The binder covers a largely hydrophobic surface on its target, a response regulator receiver from Desulfovibrionaceae. This patch is made of a helix, a neighboring strand and the loops on either side of the helix. The binder, a 63-residue minibinder, lays its first and third helices against it.

Target sequence: MNNVQVLLVDDEEGFSSVLSKRLSKRKINVRIATGGEMALQLLSTEQFHVVVLDVKMPGMNGMQVLKVIKQRYPQVEVILLTGHADMDNALESMTAGAFDFLLKPANTEILIYRINDAAKAAKMKMSCRETELARPA

Starting binder: MSLDEILKEMFRITLGYREAPKPTAAAEERFREEVRRFAANFEPEIRRKLLAAAEIAIEGRRQ

Predicted structure:
């Protein structure tokens, strides 16, 4: 199976549903989380290559989620979606390790291209991580 | 150049550095120079923010 595994984190269900359907037609397996807490729960029980993450969400915001993901799952690549660019927030996301960011509404073809690039990077990191973690008890 | 365009270019430059196979001193210096050249096109406050972000990215990769 060579399908890319994507976690889409966005509290706007209309947007998430439409995007999920379009990605699924392109051999991308999508799970939807409606907030940061759900996203982290899914990450703890399932494997993903890429997280597509809305920056502004009620409760746990996307920047907090990004930092947790890169701390706990450094092999997972994160693409941020934002409604508007704020220089300080965008630079913070970059330094926290985000793979890229896109403004909403993102062109779906551009997003798919970025997802595939991020997945390639993630798969390379996952190969290295498995080697480092595969050691005798 | 719009804020969006500045940020996308900064992300592109930073991604190129993060994807390099080895974070050598030479790679770090090439990244600093590329950011410095790009940042020179902007107001001092923006330039300082871009350069500071580059240093944070370098330090993060060393860890």
């Amino acid at each position: 199976m060579n399908n890319v595994q994507v976690l889409l984190v966005d509290d706007e269900e209309g947007f998430s549903s439409v995007l999920s359907k379009r990605l699924s037609k392109r051999k991308i397996n999508v799970r939807i989380a409606t907030g940061g807490e759900m996203a982290l729960q899914l990450l703890s029980t399932e494997q993903f290559h890429v997280v597509v993450l809305d920056v502004k969400m009620p409760g746990m915001n996307g920047m907090q989620v990004l930092k947790v993901i890169k701390q706990r799952y450094p092999q997972v690549e994160v693409i941020l979606l934002t409604g508007h660019a704020d220089m300080d927030n965008a630079l913070e996301s970059m330094t926290a390790g985000a793979f890229d960011f896109l403004l909403k509404p993102a062109n779906t073809e551009i997003l798919i291209y970025r997802i595939n690039d991020a997945a390639k990077a993630a798969k390379m990191k996952m190969s290295c991580r498995e080697t480092e973690l595969a050691r005798p008890a | 150049m719009s804020l969006d365009e500045i940020l996308k270019e900064m992300f592109r430059i930073t991604l190129g550095y993060r994807e390099a196979p080895k974070p050598t001193a030479a790679a770090e210096e090439r990244f600093r120079e590329e950011v410095r050249r790009f940042a020179a096109n902007f107001e001092p406050e923006i330039r300082r923010k871009l350069l500071a972000a580059a240093e944070i990215a370098i330090e993060g990769r060393r860890q």

The structures and binding effects described here may be plausible, but all are computed and none is measured. Each mutant makes one swap in the running best, which at first is the starting binder, and a swap is carried forward only if the mutant scores above that design.

## Mutant 1: Phe11 to Tyr

Phe11, on the binder's first helix, rests against the target's Met94 and the stretch from Ala98 to Phe101. Swapping it for Tyr reduces predicted binding. Tyr11 makes hydrogen bonds to target Ser93 and the backbone of Ala90 and Met94, but loses touch with Ala98 and Phe99. The new bonds probably do not repay the lost packing and the cost of burying a hydroxyl.

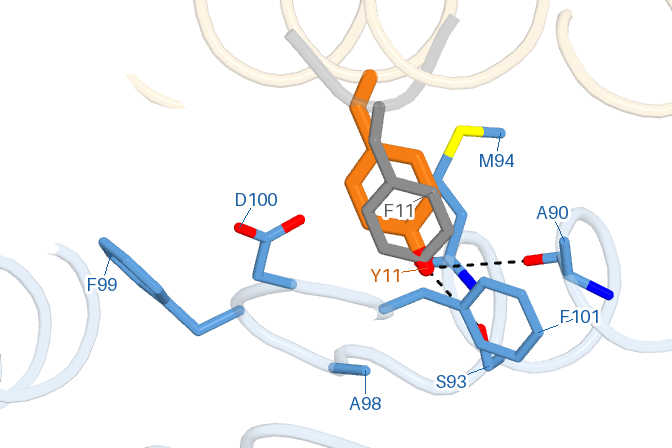
Phe11 to Tyr, with the old side chain in gray, the new one in orange and target residues, including Ala90, Ser93, Met94 and Phe101, in blue. Dashes in these pictures mark polar contacts in a single prediction; some don't hold up in repeat predictions, and the text doesn't count them.

## Mutant 2: Arg18 to Tyr

Further along the first helix, Arg18 hydrogen-bonds to the backbone of target Met94 and Thr95. With Tyr in its place, the mutant scores far below the running best, and no reliable bound arrangement emerges. Arginine likely suits the exposed carbonyls at the end of the target helix, where a rigid, neutral ring is a poor substitute.

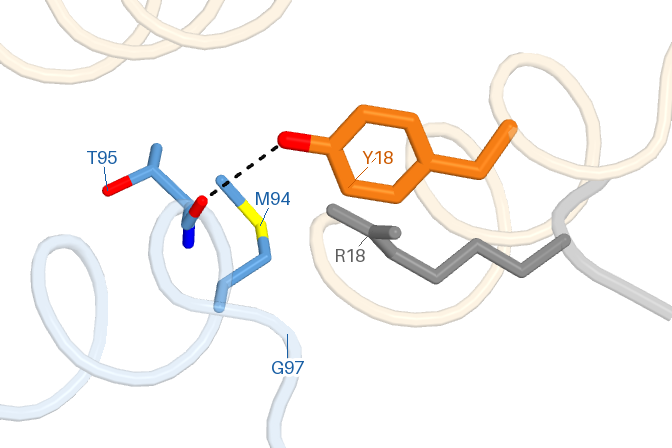
Arg18 to Tyr beside target Met94, Thr95 and Gly97.

## Mutant 3: Lys49 to His

Lys49, on the binder's third helix, lies against target Met87 and forms a salt bridge with Asp88. Predicted binding is reduced when it becomes His. The histidine still touches Met87 and hydrogen-bonds to Asp88, but this mostly neutral side chain presumably offers the acid less than a full positive charge does.

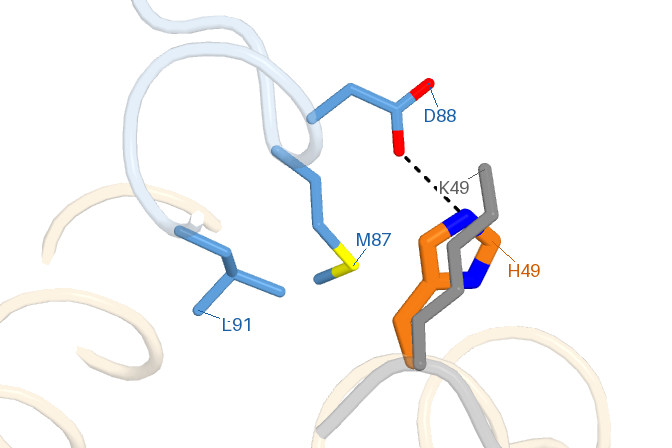
Lys49 to His with target Met87, Asp88 and Leu91.

## Mutant 4: Leu50 to Arg

Next door, the binder's Leu50 contacts Met87 and Leu91 on the target helix. Arg here reduces predicted binding sharply, and the binder can no longer be placed with confidence. A likely cause is that a charged group has to shed water among nonpolar neighbors that give little in return.

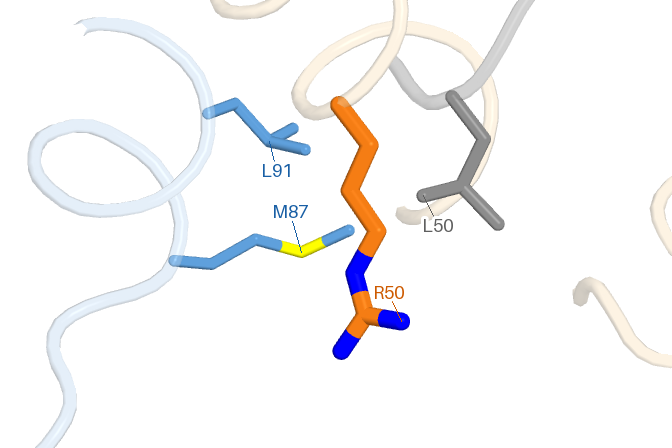
Leu50 to Arg, overlaid on the earlier design's pose, with target Met87 and Leu91.

## Mutant 5: Leu7 to His

Leu7 reaches from the first helix into a cluster formed by target Met87, Ala90, Leu91 and Phe101. The His mutant falls far below the running best, and its pose is too uncertain to read contacts from. A flat, polar ring probably matches this hollow poorly in both shape and chemistry.

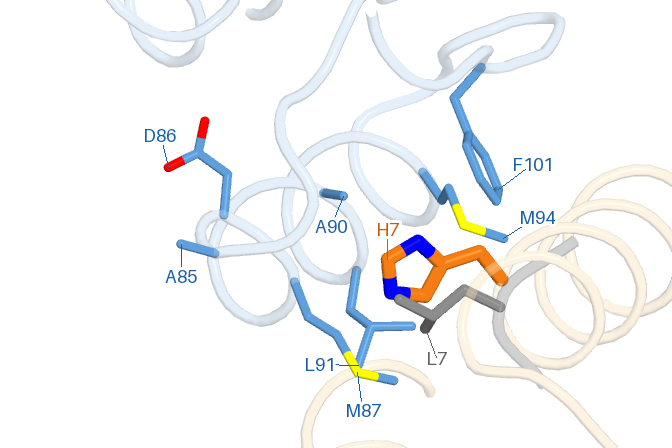
Leu7 to His among target residues including Met87, Ala90, Leu91 and Phe101.

## Mutant 6: Lys49 to Trp

This swap puts Trp in place of the binder's Lys49, the partner of target Met87 and Asp88. Predicted binding is greatly reduced, with no dependable model of the complex. Like His, Trp gives up the positive charge, and its much greater bulk may account for the steeper loss.

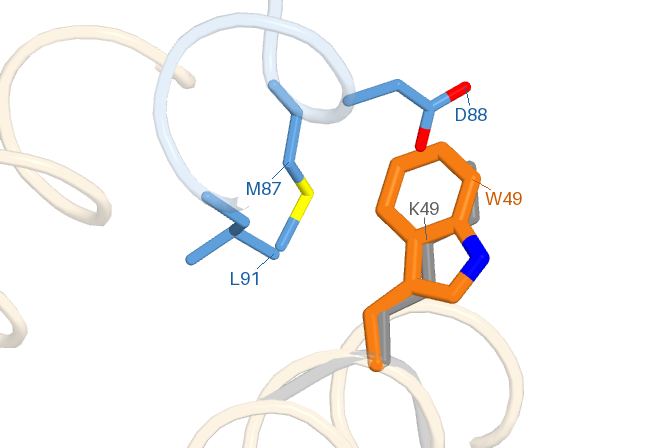
Lys49 to Trp, laid onto the earlier design's pose, near target Met87, Asp88 and Leu91.

## Mutant 7: Phe11 to Asp

The ring of binder Phe11, lodged between target Met94 and the Ala98 to Phe101 stretch, gives way to Asp. The mutant scores far below the running best, and where it would sit is unclear. The swap plausibly costs twice, removing a broad nonpolar surface and bringing a negative charge near target Asp100.

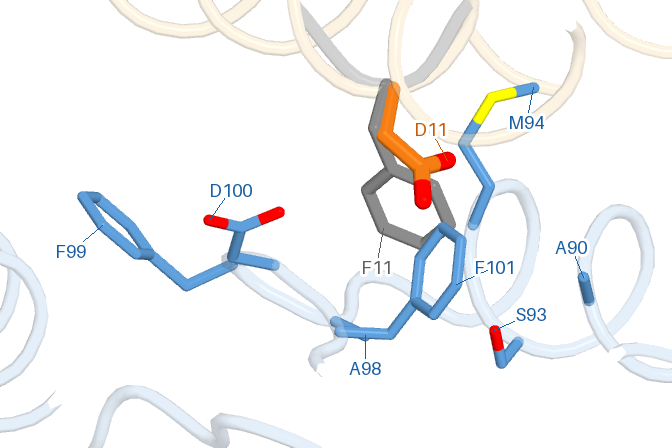
Phe11 to Asp, overlaid on the earlier design's pose, with target residues including Met94, Asp100 and Phe101.

## Mutant 8: Phe11 to Val

Here Val replaces the same Phe11, which spans the target's helix and strand. Predicted binding is heavily reduced, and the model settles on no trustworthy pose. Since Val is also nonpolar, hydrophobic character alone seems insufficient, and the site probably needs the reach of a ring.

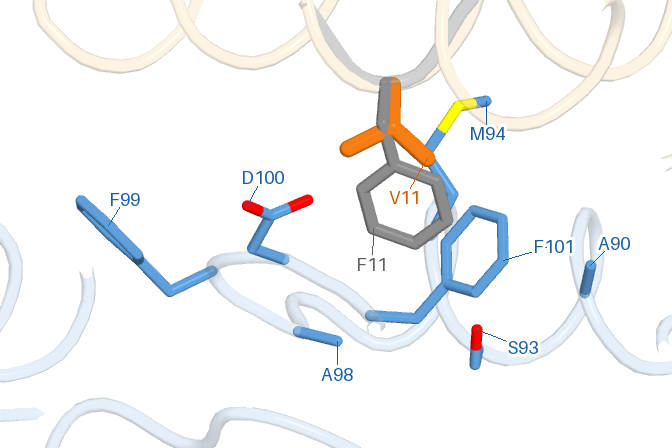
Phe11 to Val, laid onto the earlier design's pose, with target residues including Met94, Ala98 and Phe101.

## Mutant 9: Met10 to Leu

The binder's Met10 leans on the target's Met94. Swapping in Leu, a hydrophobic residue of similar size, drops the mutant far below the running best and leaves its placement in doubt. The contacts do not explain so large a loss, though branched leucine may be unable to follow the path of slender, flexible methionine.

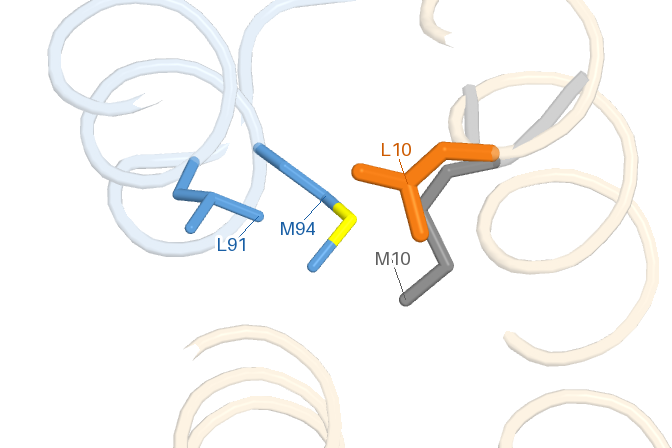
Met10 to Leu next to target Leu91 and Met94.

## Mutant 10: Ala53 to Val

Ala53, on the third helix, sets its methyl group against target Leu91. Enlarging it to Val reduces predicted binding. Val53 touches both Leu91 and Met94, and binder Arg18 gains a hydrogen bond to the backbone of target Gly97, so the contacts give no obvious reason. The helices may sit too close here to take a branched side chain comfortably.

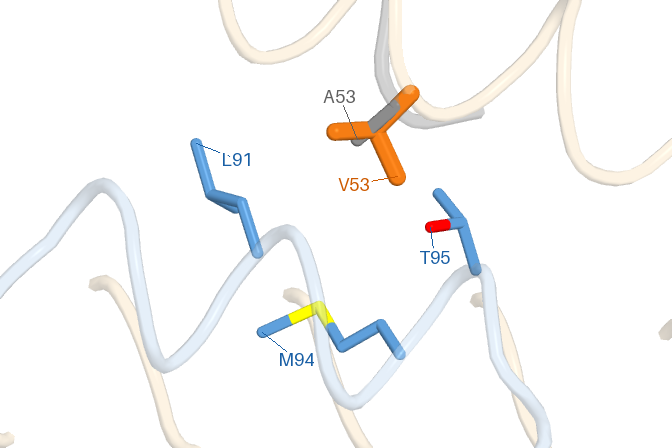
Ala53 to Val with target Leu91, Met94 and Thr95.

## Mutant 11: Ala57 to Val

One turn along the same helix, Ala57 only grazes target Thr95. With Val, predicted binding is improved, and this mutant becomes the running best. Val57 sits against Thr95, apparently filling room that alanine leaves empty. Elsewhere, binder Leu50 loses contact with target Met87, and binder Glu19 is no longer close to the like-charged target Glu77, which may also help.

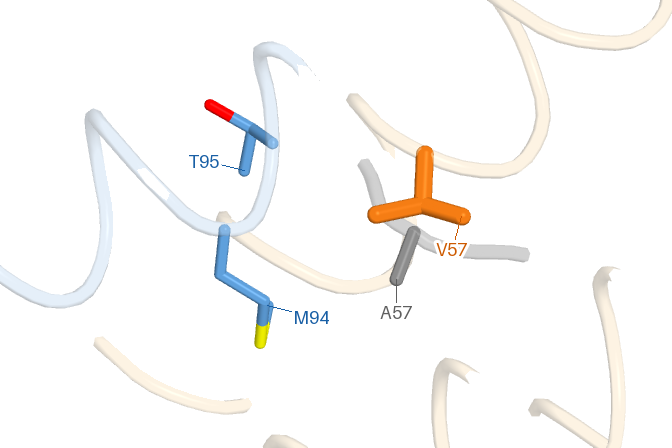
Ala57 to Val beside target Met94 and Thr95.

## Mutant 12: Glu19 to Gln

In the design carrying Val57, Glu19 on the first helix just brushes target Ala121. Changing it to Gln lifts the mutant above the running best, so the swap is kept. Gln19 makes the same faint contact, which leaves the gain unexplained by packing. Removing a negative charge might ease lingering, longer-range repulsion from target Glu77.

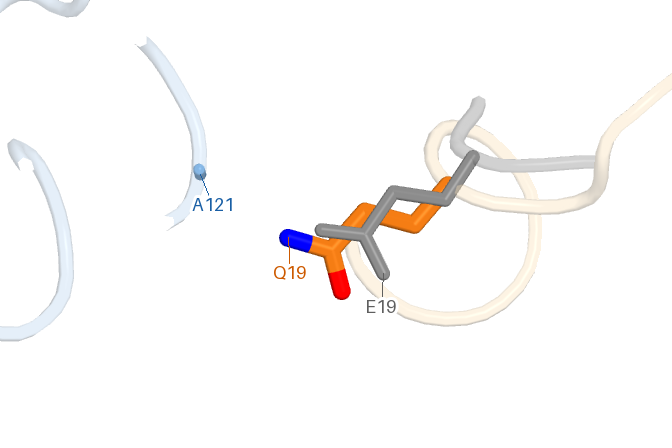
Glu19 to Gln near target Ala121.

## Mutant 13: Leu3 to Phe

Leu3, near the start of the binder, touches target Met87 in the running best. Predicted binding is reduced with Phe. The ring spreads over target Ala85, Asp86 and Met87, but the binder's Ile46 and Lys49 both lose their hold on Met87. The larger residue seems to gain its contacts at the third helix's expense.

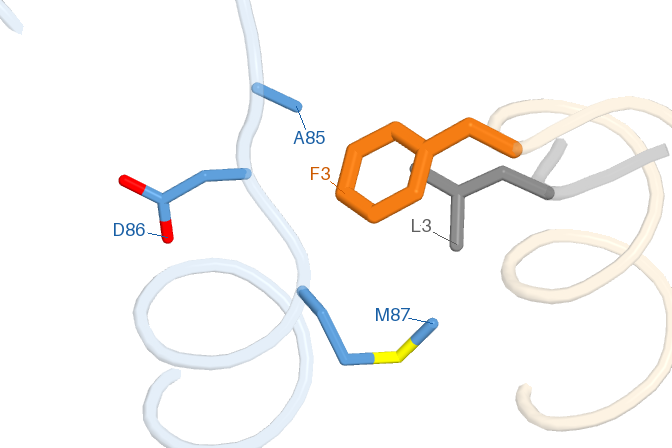
Leu3 to Phe with target Ala85, Asp86 and Met87.

## Mutant 14: Asp4 to Glu

The binder's Asp4 hardly reaches Phe101 on the target strand, and Glu offers the same charge on a longer arm. Predicted binding is improved, and Glu4 joins Val57 and Gln19 in the running best. It lies against target Leu103, while binder Leu3 regains contact with target Ala85 and binder Lys8 settles against Phe101. The extra methylene probably lets this end of the helix engage the strand more fully.

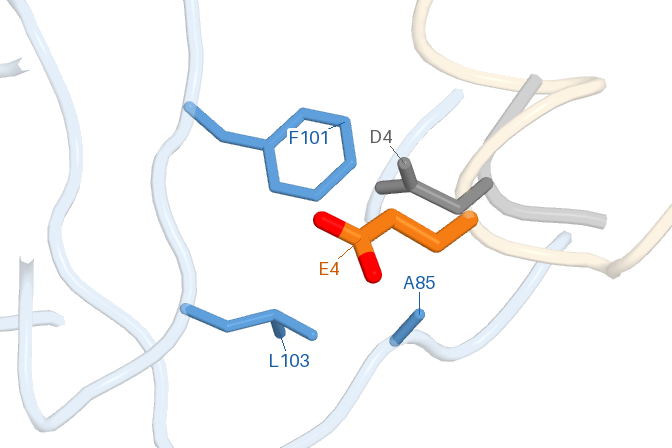
Asp4 to Glu with target Ala85, Phe101 and Leu103.

## Mutant 15: Glu4 to Ile

The new Glu4, resting on target Leu103, is swapped in turn for Ile. Predicted binding is essentially unchanged, and Glu stays. Ile4 touches both Phe101 and Leu103, while binder Leu3 shifts from target Ala85 to Asp86. With such different residues faring alike, reaching Leu103 appears to matter more than charge.

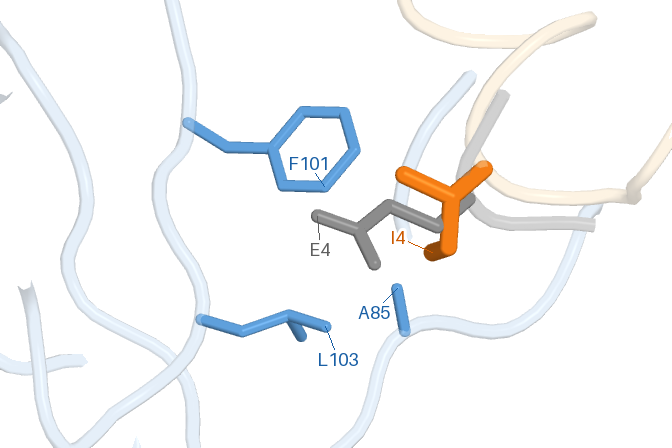
Glu4 to Ile beside target Ala85, Phe101 and Leu103.

## Mutant 16: Leu7 to Phe

Binder Leu7, still nestled among target Met87, Ala90, Leu91 and Phe101, becomes Phe. This mutant scores far below the running best. Phe7 keeps Ala90 and Phe101 but loses Met87 and Leu91, and binder Ile46 also comes away from Met87. Together with the His result, this suggests a hollow that fits leucine's shape and takes rings poorly, whether polar or not.

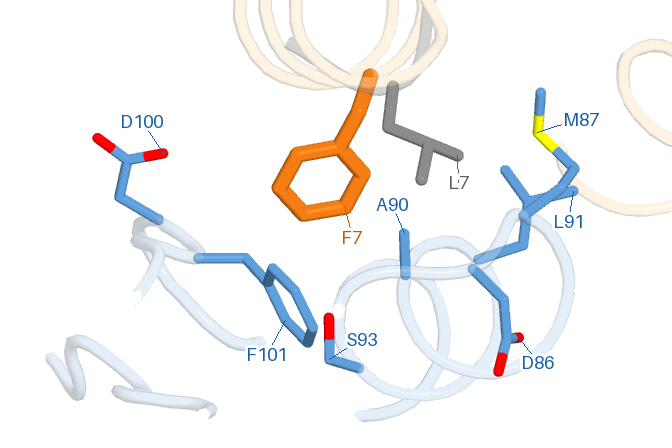
Leu7 to Phe among target residues including Met87, Ala90, Leu91 and Phe101.

## The design and its target

The highest-ranked design in the series is mutant 14, which combines Asp4 to Glu, Glu19 to Gln and Ala57 to Val. Its predicted binding is greatly improved over the start, and its interface is modelled with confidence.

Its sequence: MSLEEILKEMFRITLGYRQAPKPTAAAEERFREEVRRFAANFEPEIRRKLLAAAEIVIEGRRQ

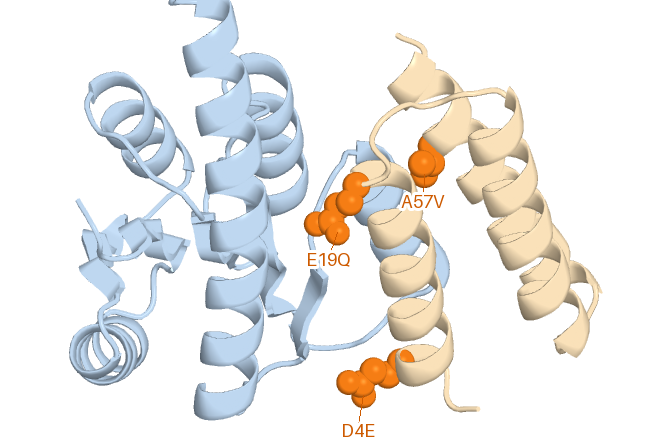
The whole final complex, with the target in pale blue, the binder in pale orange and the side chains that differ from the start as orange spheres.

The predictions favor a closely fitted nonpolar core on the binder's first helix: leucine at position 7 among target Met87, Ala90, Leu91 and Phe101, methionine at 10 against Met94, and phenylalanine at 11 between helix and strand. The binder's Leu3, Leu50 and small Ala53 extend this packing over target Met87 and Leu91. Its Thr14, Leu15, Ile46 and Ile56 also make contact, though no mutant tests them.

Around the core, the favored polar residues have specific partners. Binder Arg18 meets the backbone at the end of the target helix, and Lys49 pairs with target Asp88. In the final model, the untested binder Lys8 also forms a salt bridge with target Asp100 and a hydrogen bond to the backbone of Phe101.

The predicted gains come at the edges, from valine at binder position 57 against target Thr95, neutral glutamine at 19, and a side chain at 4 that reaches target Leu103. The predictions argue against putting charge into the core at 11 or 50, shrinking Phe11 or adding a hydroxyl to it, placing rings at 3, 7, 18 or 49, and using branched replacements at 10 or 53.